# A minibinder for a Leucobacter zeta toxin domain

An exposed β-strand offers a binder backbone hydrogen bonds, but water offers them too. The chemical problem at this site was to pair with such a strand while also suiting the mixture of nonpolar and charged side chains around it. The target was a zeta toxin domain-containing protein from Leucobacter, possibly a single domain of it, and the binder had 71 residues.

Target sequence: MTDLAAFPARSSVFVDESKAREFILAASFTSSSSHAETNQKLRGLVRRGQRRIHFKSESDSSRKRLLSEMAALDVTAQVYIAPHQVPAAARTQCLEHLIDDLVDSSASRLILERDESVQVSDRRVIRARLDQRNYRRSLSYDHASPHEYPLLWVSDAVAWCCQAGGDWRRRSEPLIGGVVRLAE

Starting binder: RFYTVEFGPSLTLEVREVNGVRTYRVVVDDGTSSPLYPLGDNPKNEKNLRLVRRYQKDPRALRKLRRYLRL

Co-folded model of the target and the binder:
């Protein structure tokens, strides 16, 4: 196992996207020993009356507080960027590299934020790549609503900050394990 | 195929993959780069990669990394 493994062995990885000027996937994880505690702490950050954190809907002061709170937790995100393709092709390219990283890392589970517009194509891309890597039986994957898995909120925040750039990108850097930039 | 992996503002790996064989070089923010190294289970490669990871946690380690990689 290499020191550059993007994810811990047997990890569960939680994915969200941002698609404006660039297509960005953020894939977050925590150690298995910290999972329940980390989830509890993330749920404690949700504003009164809400079921999840939606970073785009927060004020700037709340966003800064949230990034600071998340950075104090045992959470990390790997980021994938494909800068100049149509969104569907960019998504495919990022998903395939993510799958390669999951296989190379011996990860066990992939959870993507549910988006019915891409759910069928996601399933097709993921299955095809796992088959090519002889890893189909070793990785489970599913789509989920954000309220089900707090680590999706970390991915949401990181993807948003990377898209925004500048000071937001700098504030998110403590959460980022690495940024993969894919070539055309 | 070719891609980069950024580890903070000052350090990037350039990775090439040809026929399942991956090589990489380390590039620092002034544009200088290391020789190409094979990416895989190799004691010398593992030491290089541990130093890259250490830089991510402590940017002051960049000077030590440059000296080790002869950058």
């Amino acid at each position: 196992m290499t020191d550059l493994a993007a994810f811990p062995a047997r990890s569960s990885v939680f994915v969200d996207e941002s698609k404006a000027r660039e297509f960005i996937l953020a894939a977050s994880f925590t150690s298995s020993s910290s999972h329940a505690e980390t989830n509890q702490k993330l749920r404690g950050l949700v504003r009164r009356g809400q079921r999840r954190i939606h970073f785009k809907s927060e004020s700037d002061s709340s966003r800064k507080r949230l990034l600071s709170e998340m950075a104090a937790l045992d959470v990390t995100a790997q980021v994938y960027i494909a800068p100049h393709q149509v969104p569907a092709a960019a998504r495919t390219q990022c998903l395939e590299h993510l799958i390669d990283d999951l296989v190379d890392s011996s990860a066990s589970r992939l959870i993507l934020e549910r988006d019915e517009s891409v759910q069928v194509s996601d399933r097709r891309v993921i299955r095809a790549r796992l088959d090519q890597r002889n890893y189909r039986r070793s990785l489970s994957y599913d789509h989920a609503s954000p309220h089900e898995y707090p680590l999706l909120w970390v991915s949401d925040a990181v993807a948003w900050c990377c898209q925004a750039g500048g000071d937001w990108r700098r504030r998110s850097e403590p959460l980022i394990g690495g940024v993969v930039r894919l070539a055309e | 195929r070719f891609y980069t992996v950024e580890f903070g503002p000052s350090l990037t790996l350039e990775v090439r993959e040809v026929n399942g064989v991956r090589t990489y070089r380390v590039v620092v923010d002034d544009g200088t780069s290391s020789p190409l190294y094979p990416l895989g289970d190799n004691p010398k490669n593992e030491k290089n990669l541990r130093l890259v990871r250490r830089y991510q946690k402590d940017p002051r380690a960049l000077r030590k990394l440059r000296r080790y990689l002869r950058l």

All structures were computed, and each effect described here rests on how a predicted interface was rated, with nothing measured. Every design made substitutions in the incumbent, the best binder up to that point, and was compared with it.

## The first strand and the contacts around it

The first design was R1→Y/V5→A. In the binder's first strand, R1 had formed a salt bridge with target D100, close to the like-charged target R129, and V5 had packed against target V180. Predicted binding was greatly weakened, and the model could not place the binder with confidence. Losing the charge pair, the nonpolar packing or both may have been responsible.

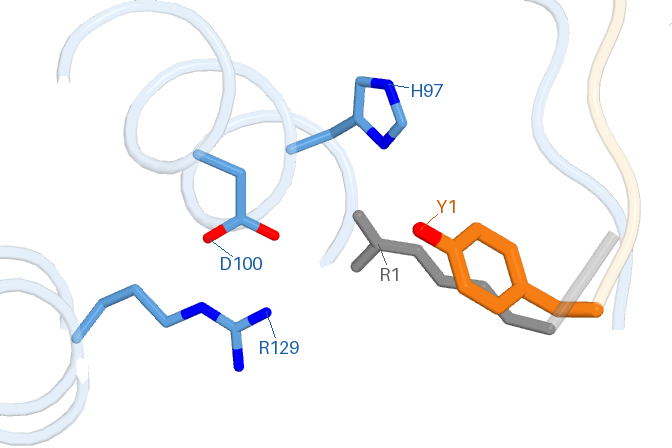
R1→Y near target H97, D100 and R129, with the old side chain in gray, the new one in orange and target residues in blue. Dashes in these pictures mark polar contacts in a single prediction; only those that persist from model to model count as bonds in the text.

L39→Y/L49→Y changed a fourth-strand leucine that grazed target L4 and a first-helix leucine that packed against it. With these substitutions, the binder was expected to bind worse. Y49 still met target L4 and Y39 made no stable contact, while binder R1 lost target D100 and binder F7 lost target L4. The larger rings may have disturbed the seating of the first strand.

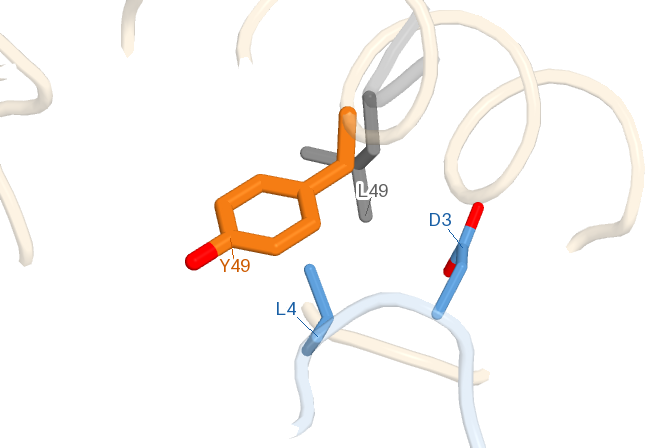
L49→Y beside target D3 and L4.

Y3→N replaced a first-strand ring that lay against target H97 and L182. The variant was modelled as a severely compromised binder, with no reliable pose. Small, polar asparagine probably could not cover the surface that tyrosine had.

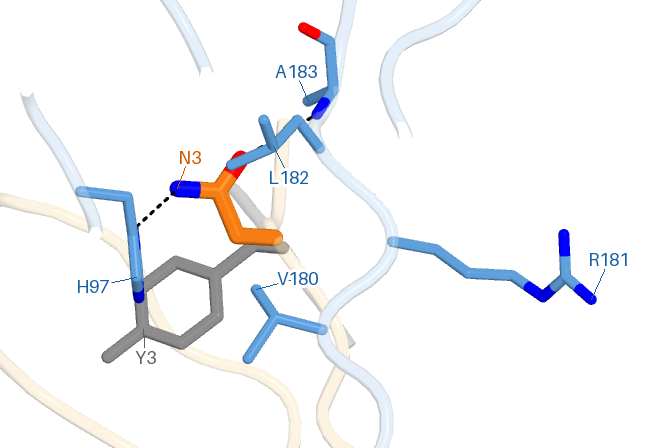
Y3→N with target H97, V180, R181, L182 and A183.

T4→A/E6→D altered the strand pairing itself. The backbones of T4 and E6 had hydrogen-bonded to those of target R181 and V179, respectively, and the E6 side chain had touched V179 and formed salt bridges with target R169 and R181. The prediction was much weaker binding, without a trustworthy complex. Alanine favors strands less than threonine and aspartate has less reach than glutamate, so either could have mattered.

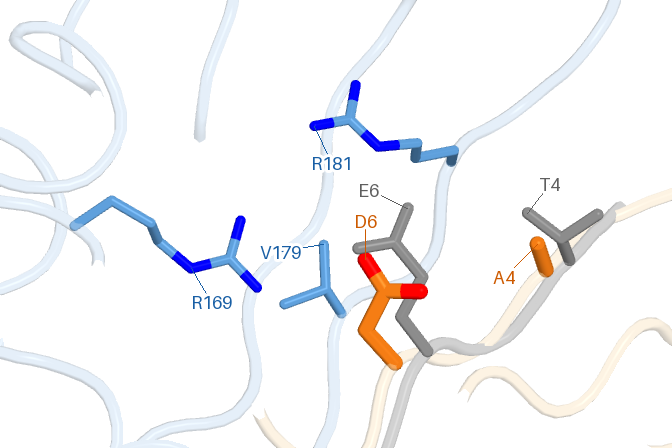
T4→A/E6→D opposite target R169, V179 and R181.

T4→K/F7→V changed the same partner of target R181, along with the phenylalanine resting on target L4. This binder was expected to bind far worse, and its placement was uncertain. Lysine may have been repelled by the target's arginine, or valine may have been too small to replace the ring.

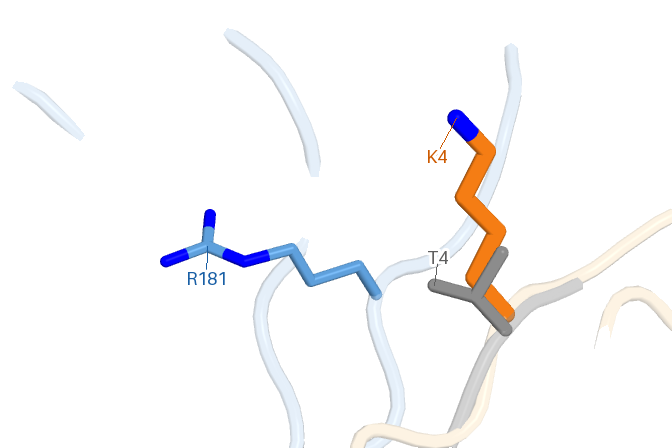
T4→K next to target R181.

## The acidic helix and the target's N-terminus

R22→Q/E46→W replaced a third-strand arginine, salt-bridged to D104 on a target helix, and a first-helix glutamate that brushed target D3. The variant came out as a poorer binder in the model. W46 packed against target L4 and binder F2 against target A183, but Q22 had no lasting contact. Binder R1 also left target D100 and R129, and binder F7 left target L4. The new packing apparently did not repay these losses.

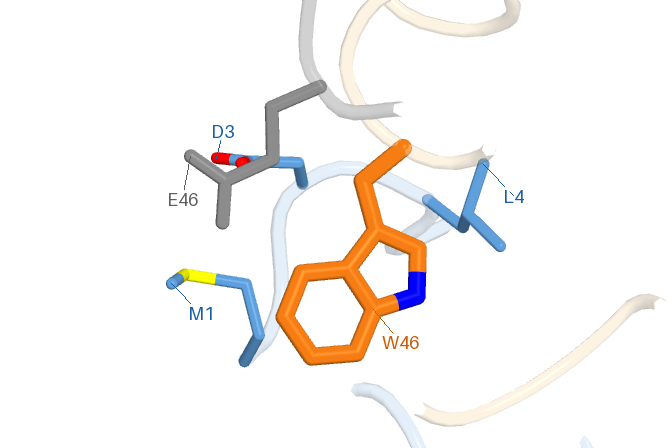
E46→W near target M1, D3 and L4.

R22→Y changed the partner of target D104 on its own. Computed binding fell sharply, and no dependable pose emerged. Both replacements for R22 removed its positive charge, suggesting that the salt bridge helped anchor this pose; the rigid ring may have been a further burden.

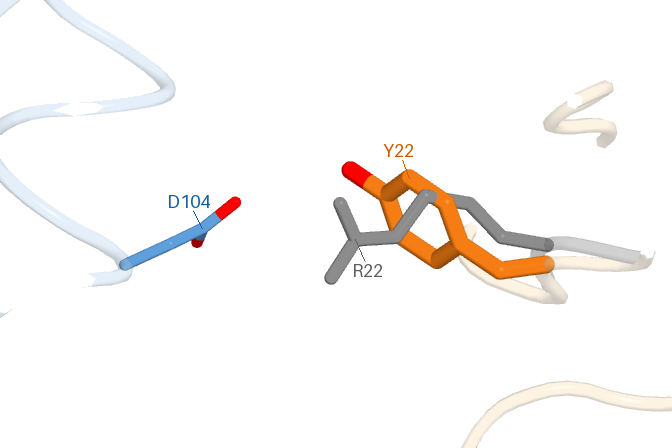
R22→Y near target D104, with the variant laid onto the earlier design's pose.

F7→H/L13→S made two residues near target L4 more polar: F7, which packed against it, and L13 of the second strand, which only skimmed it. Much worse binding was predicted, with the binder's position unresolved. The pair may have weakened nonpolar packing at the interface or within the binder.

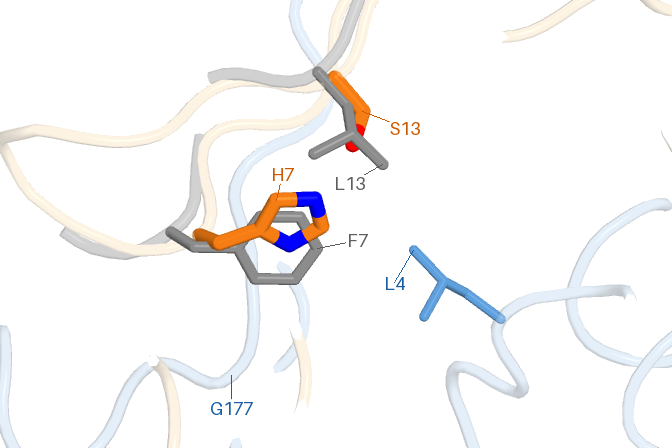
F7→H/L13→S with target L4 and G177.

## The middle of the paired strand

V5→L/E6→D enlarged the residue on target V180 and shortened the one reaching target R169 and R181. The variant was modelled as a far weaker binder that did not dock convincingly. Aspartate had again accompanied a large loss, but again with a second substitution, so its share was unknown.

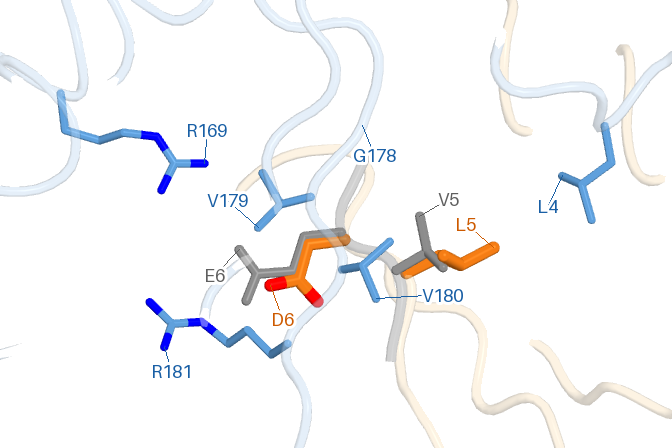
V5→L/E6→D with target R169, V179, V180 and R181.

V5→Y/F7→I replaced the valine on target V180 and the ring on target L4. Predicted binding was greatly reduced, and no pose was credible. Neither the smaller nor the larger replacements for V5 had fared well, consistent with a need for valine's compact, β-branched shape, although none was tested alone.

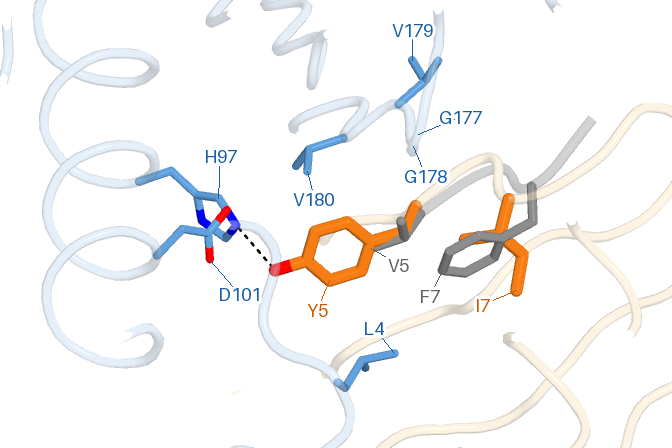
V5→Y/F7→I with target L4, H97, G178 and V180.

F2→Y/E6→Y added a hydroxyl to a ring that lightly touched target A183 and replaced the glutamate paired with target R169 and R181. The binder was expected to bind better, and it became the incumbent. Y2 still just touched A183, while Y6 gave up the salt bridges but kept its backbone bond and packing with target V179.

The pose also shifted. Binder Y3 gained target V180, and binder V5 and F7 gained target G178, whereas binder F7 and L49 left target L4 and binder R50 lost its salt bridge to target D3. Closer packing along the strand may have outweighed the losses, but neither substitution could be credited alone.

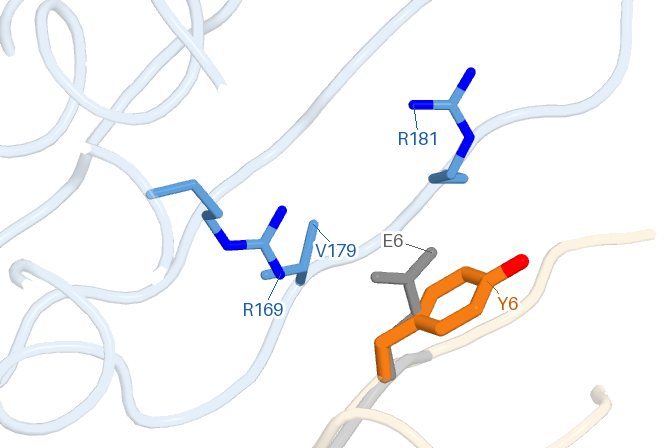
E6→Y opposite target R169, V179 and R181.

## The supporting sheet and loop

L13→M changed the second-strand leucine that was in marginal contact with target L4. The variant was computed to be a badly compromised binder, lacking a clear pose. So slight a contact did not explain this; leucine may have supported the binder's own fold.

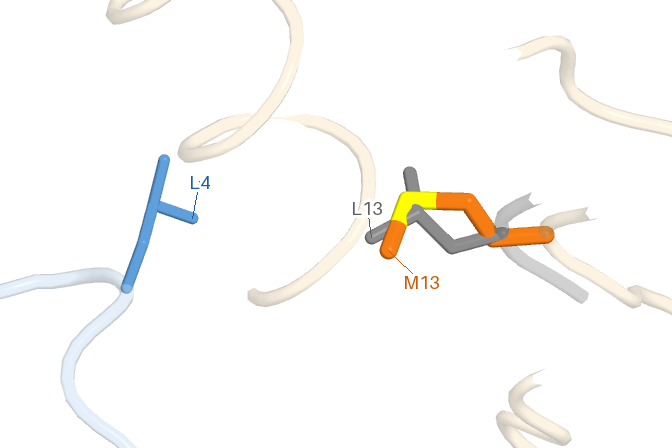
L13→M near target L4.

V5→L/L39→I altered the valine now lying against target G178 and V180, and a leucine with no persistent target contact. Predicted binding dropped steeply, and the model settled on no reliable arrangement. Leucine at position 5 may have fitted poorly so near the target backbone, though an effect of I39 could not be excluded.

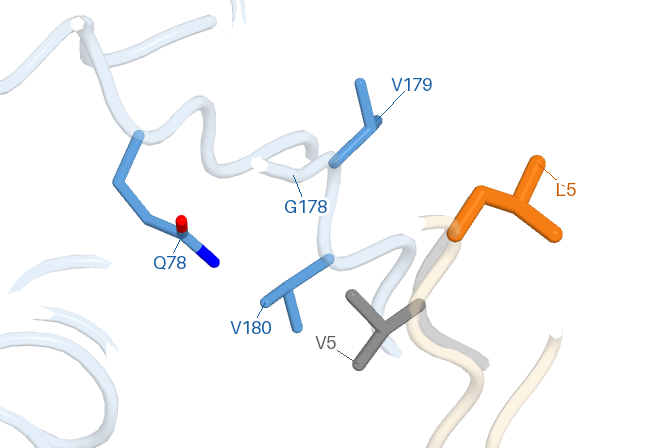
V5→L beside target Q78, G178, V179 and V180.

P35→A/L36→P moved a proline one place along the fourth strand, where neither residue had a stable contact with the target. Better binding was expected, and the pair was carried forward into the new incumbent. Neither A35 nor P36 engaged the target, so direct contacts did not explain the gain. Proline restricts the backbone, and moving it may have changed how the rest of the binder was presented.

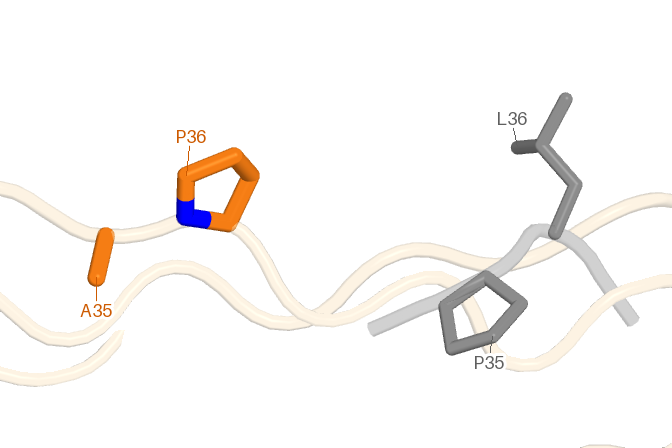
P35→A/L36→P, with the old binder laid onto the new pose and no target residue close enough to draw.

P43→V replaced a loop proline that, in this incumbent, packed against target D3. The variant was modelled as a weaker binder. V43 made no consistent contact, perhaps because the loop had lost the shape that proline imposed.

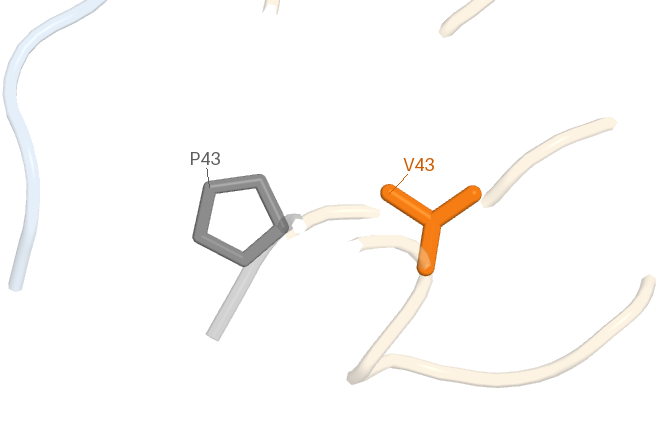
P43→V, with the old binder laid onto the new pose and no target residue near enough to show.

## The second helix and the strand beside it

Y3→I/Y68→L exchanged two rings for aliphatic side chains. Y3 had covered target H97, V180 and L182, while Y68, in the second helix, had packed against target L4 and A6 and made a backbone hydrogen bond with target A5. Predicted binding was much weaker, with no secure placement. Together with Y3→N, this suggested that position 3 needed a broad ring, although Y68→L may have contributed.

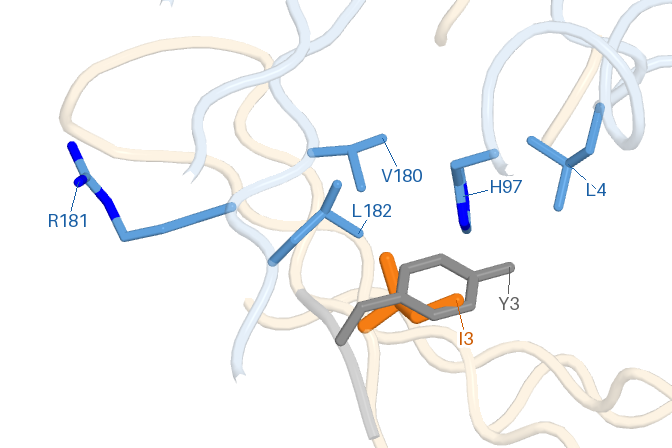
Y3→I among target L4, H97, V180, R181 and L182.

Y2→Q/K64→F removed the ring now packed on target A183 and a second-helix lysine that touched target G177 and hydrogen-bonded to the backbone of target E173 and I176. The binder was expected to bind far worse, and its pose was indeterminate. Phenylalanine cannot donate those hydrogen bonds, and glutamine offers less nonpolar surface than tyrosine, so either loss was a plausible cause.

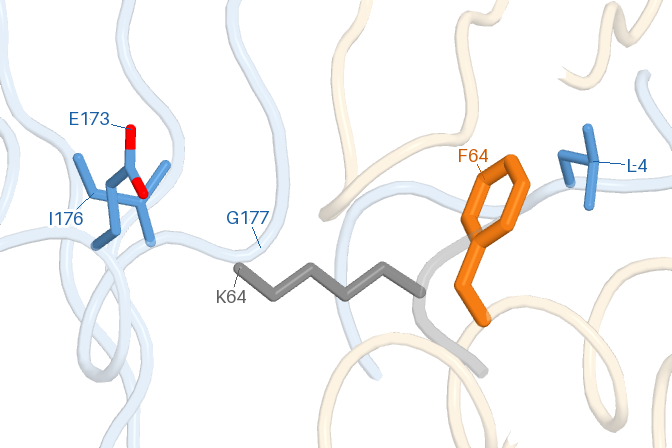
K64→F near target L4, E173, I176 and G177.

Y6→E restored the original residue where tyrosine had packed against target R181 and bonded to the backbone of target V179. The variant was modelled as an improved binder and became the incumbent. E6 kept both contacts and regained salt bridges with target R169 and R181. Binder K64 also gained a salt bridge with target E173, and binder Y68 packed against target A5. Glutamate probably suited the arginines better, which suggested that the earlier gain had not depended on Y6, although the background had since changed.

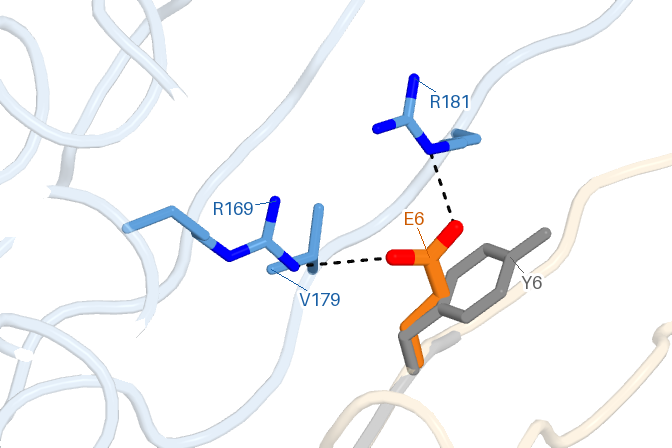
Y6→E opposite target R169, V179 and R181.

## What the target wants from a binder

The best design overall was this last one, which differed from the start by F2→Y/P35→A/L36→P. Its interface was predicted with confidence, and its computed binding was far better than the start's.

Final binder: RYYTVEFGPSLTLEVREVNGVRTYRVVVDDGTSSAPYPLGDNPKNEKNLRLVRRYQKDPRALRKLRRYLRL

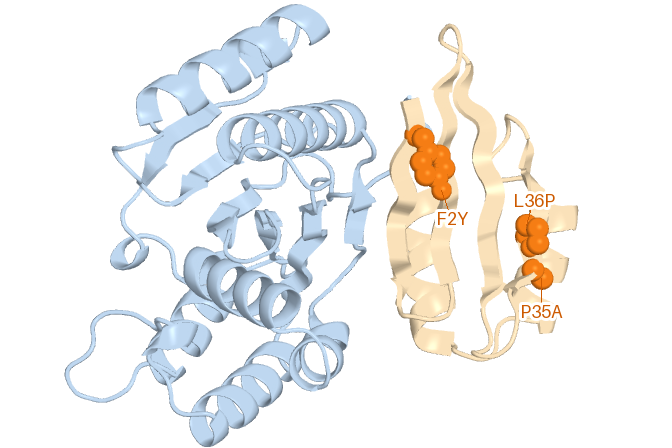
The final complex, with the target in pale blue, the binder in pale orange and side chains that differ from the start as orange spheres.

The predictions favored a binder strand paired with target V179 and R181 through the backbones of positions 6 and 4. Along it, they favored arginine at 1 for target D100, tyrosine at 2 for A183, a broad ring at 3 over H97, V180 and L182, threonine at 4, valine at 5 against G178 and V180, glutamate at 6 for R169 and R181, and phenylalanine at 7 over G178. Only positions 3 and 6 were tested singly, so the other preferences were less certain.

Beyond the strand, the favored pose used binder K64 as a positive hydrogen-bond donor to target E173 and I176. Binder Y24, P43, K44, Y68 and R70 gathered around the target's N-terminal residues D3 to A6, and R70 also bonded to the backbone of target D104.

The predictions argued against shrinking the ring at binder position 3 and, less directly, against resizing V5 or shortening E6. They also disfavored the replacements tried for binder L13, P43 and R22, although R22's salt bridge belonged to the starting pose and was absent from the final one. Positions with little or no target contact could still change predicted binding in either direction.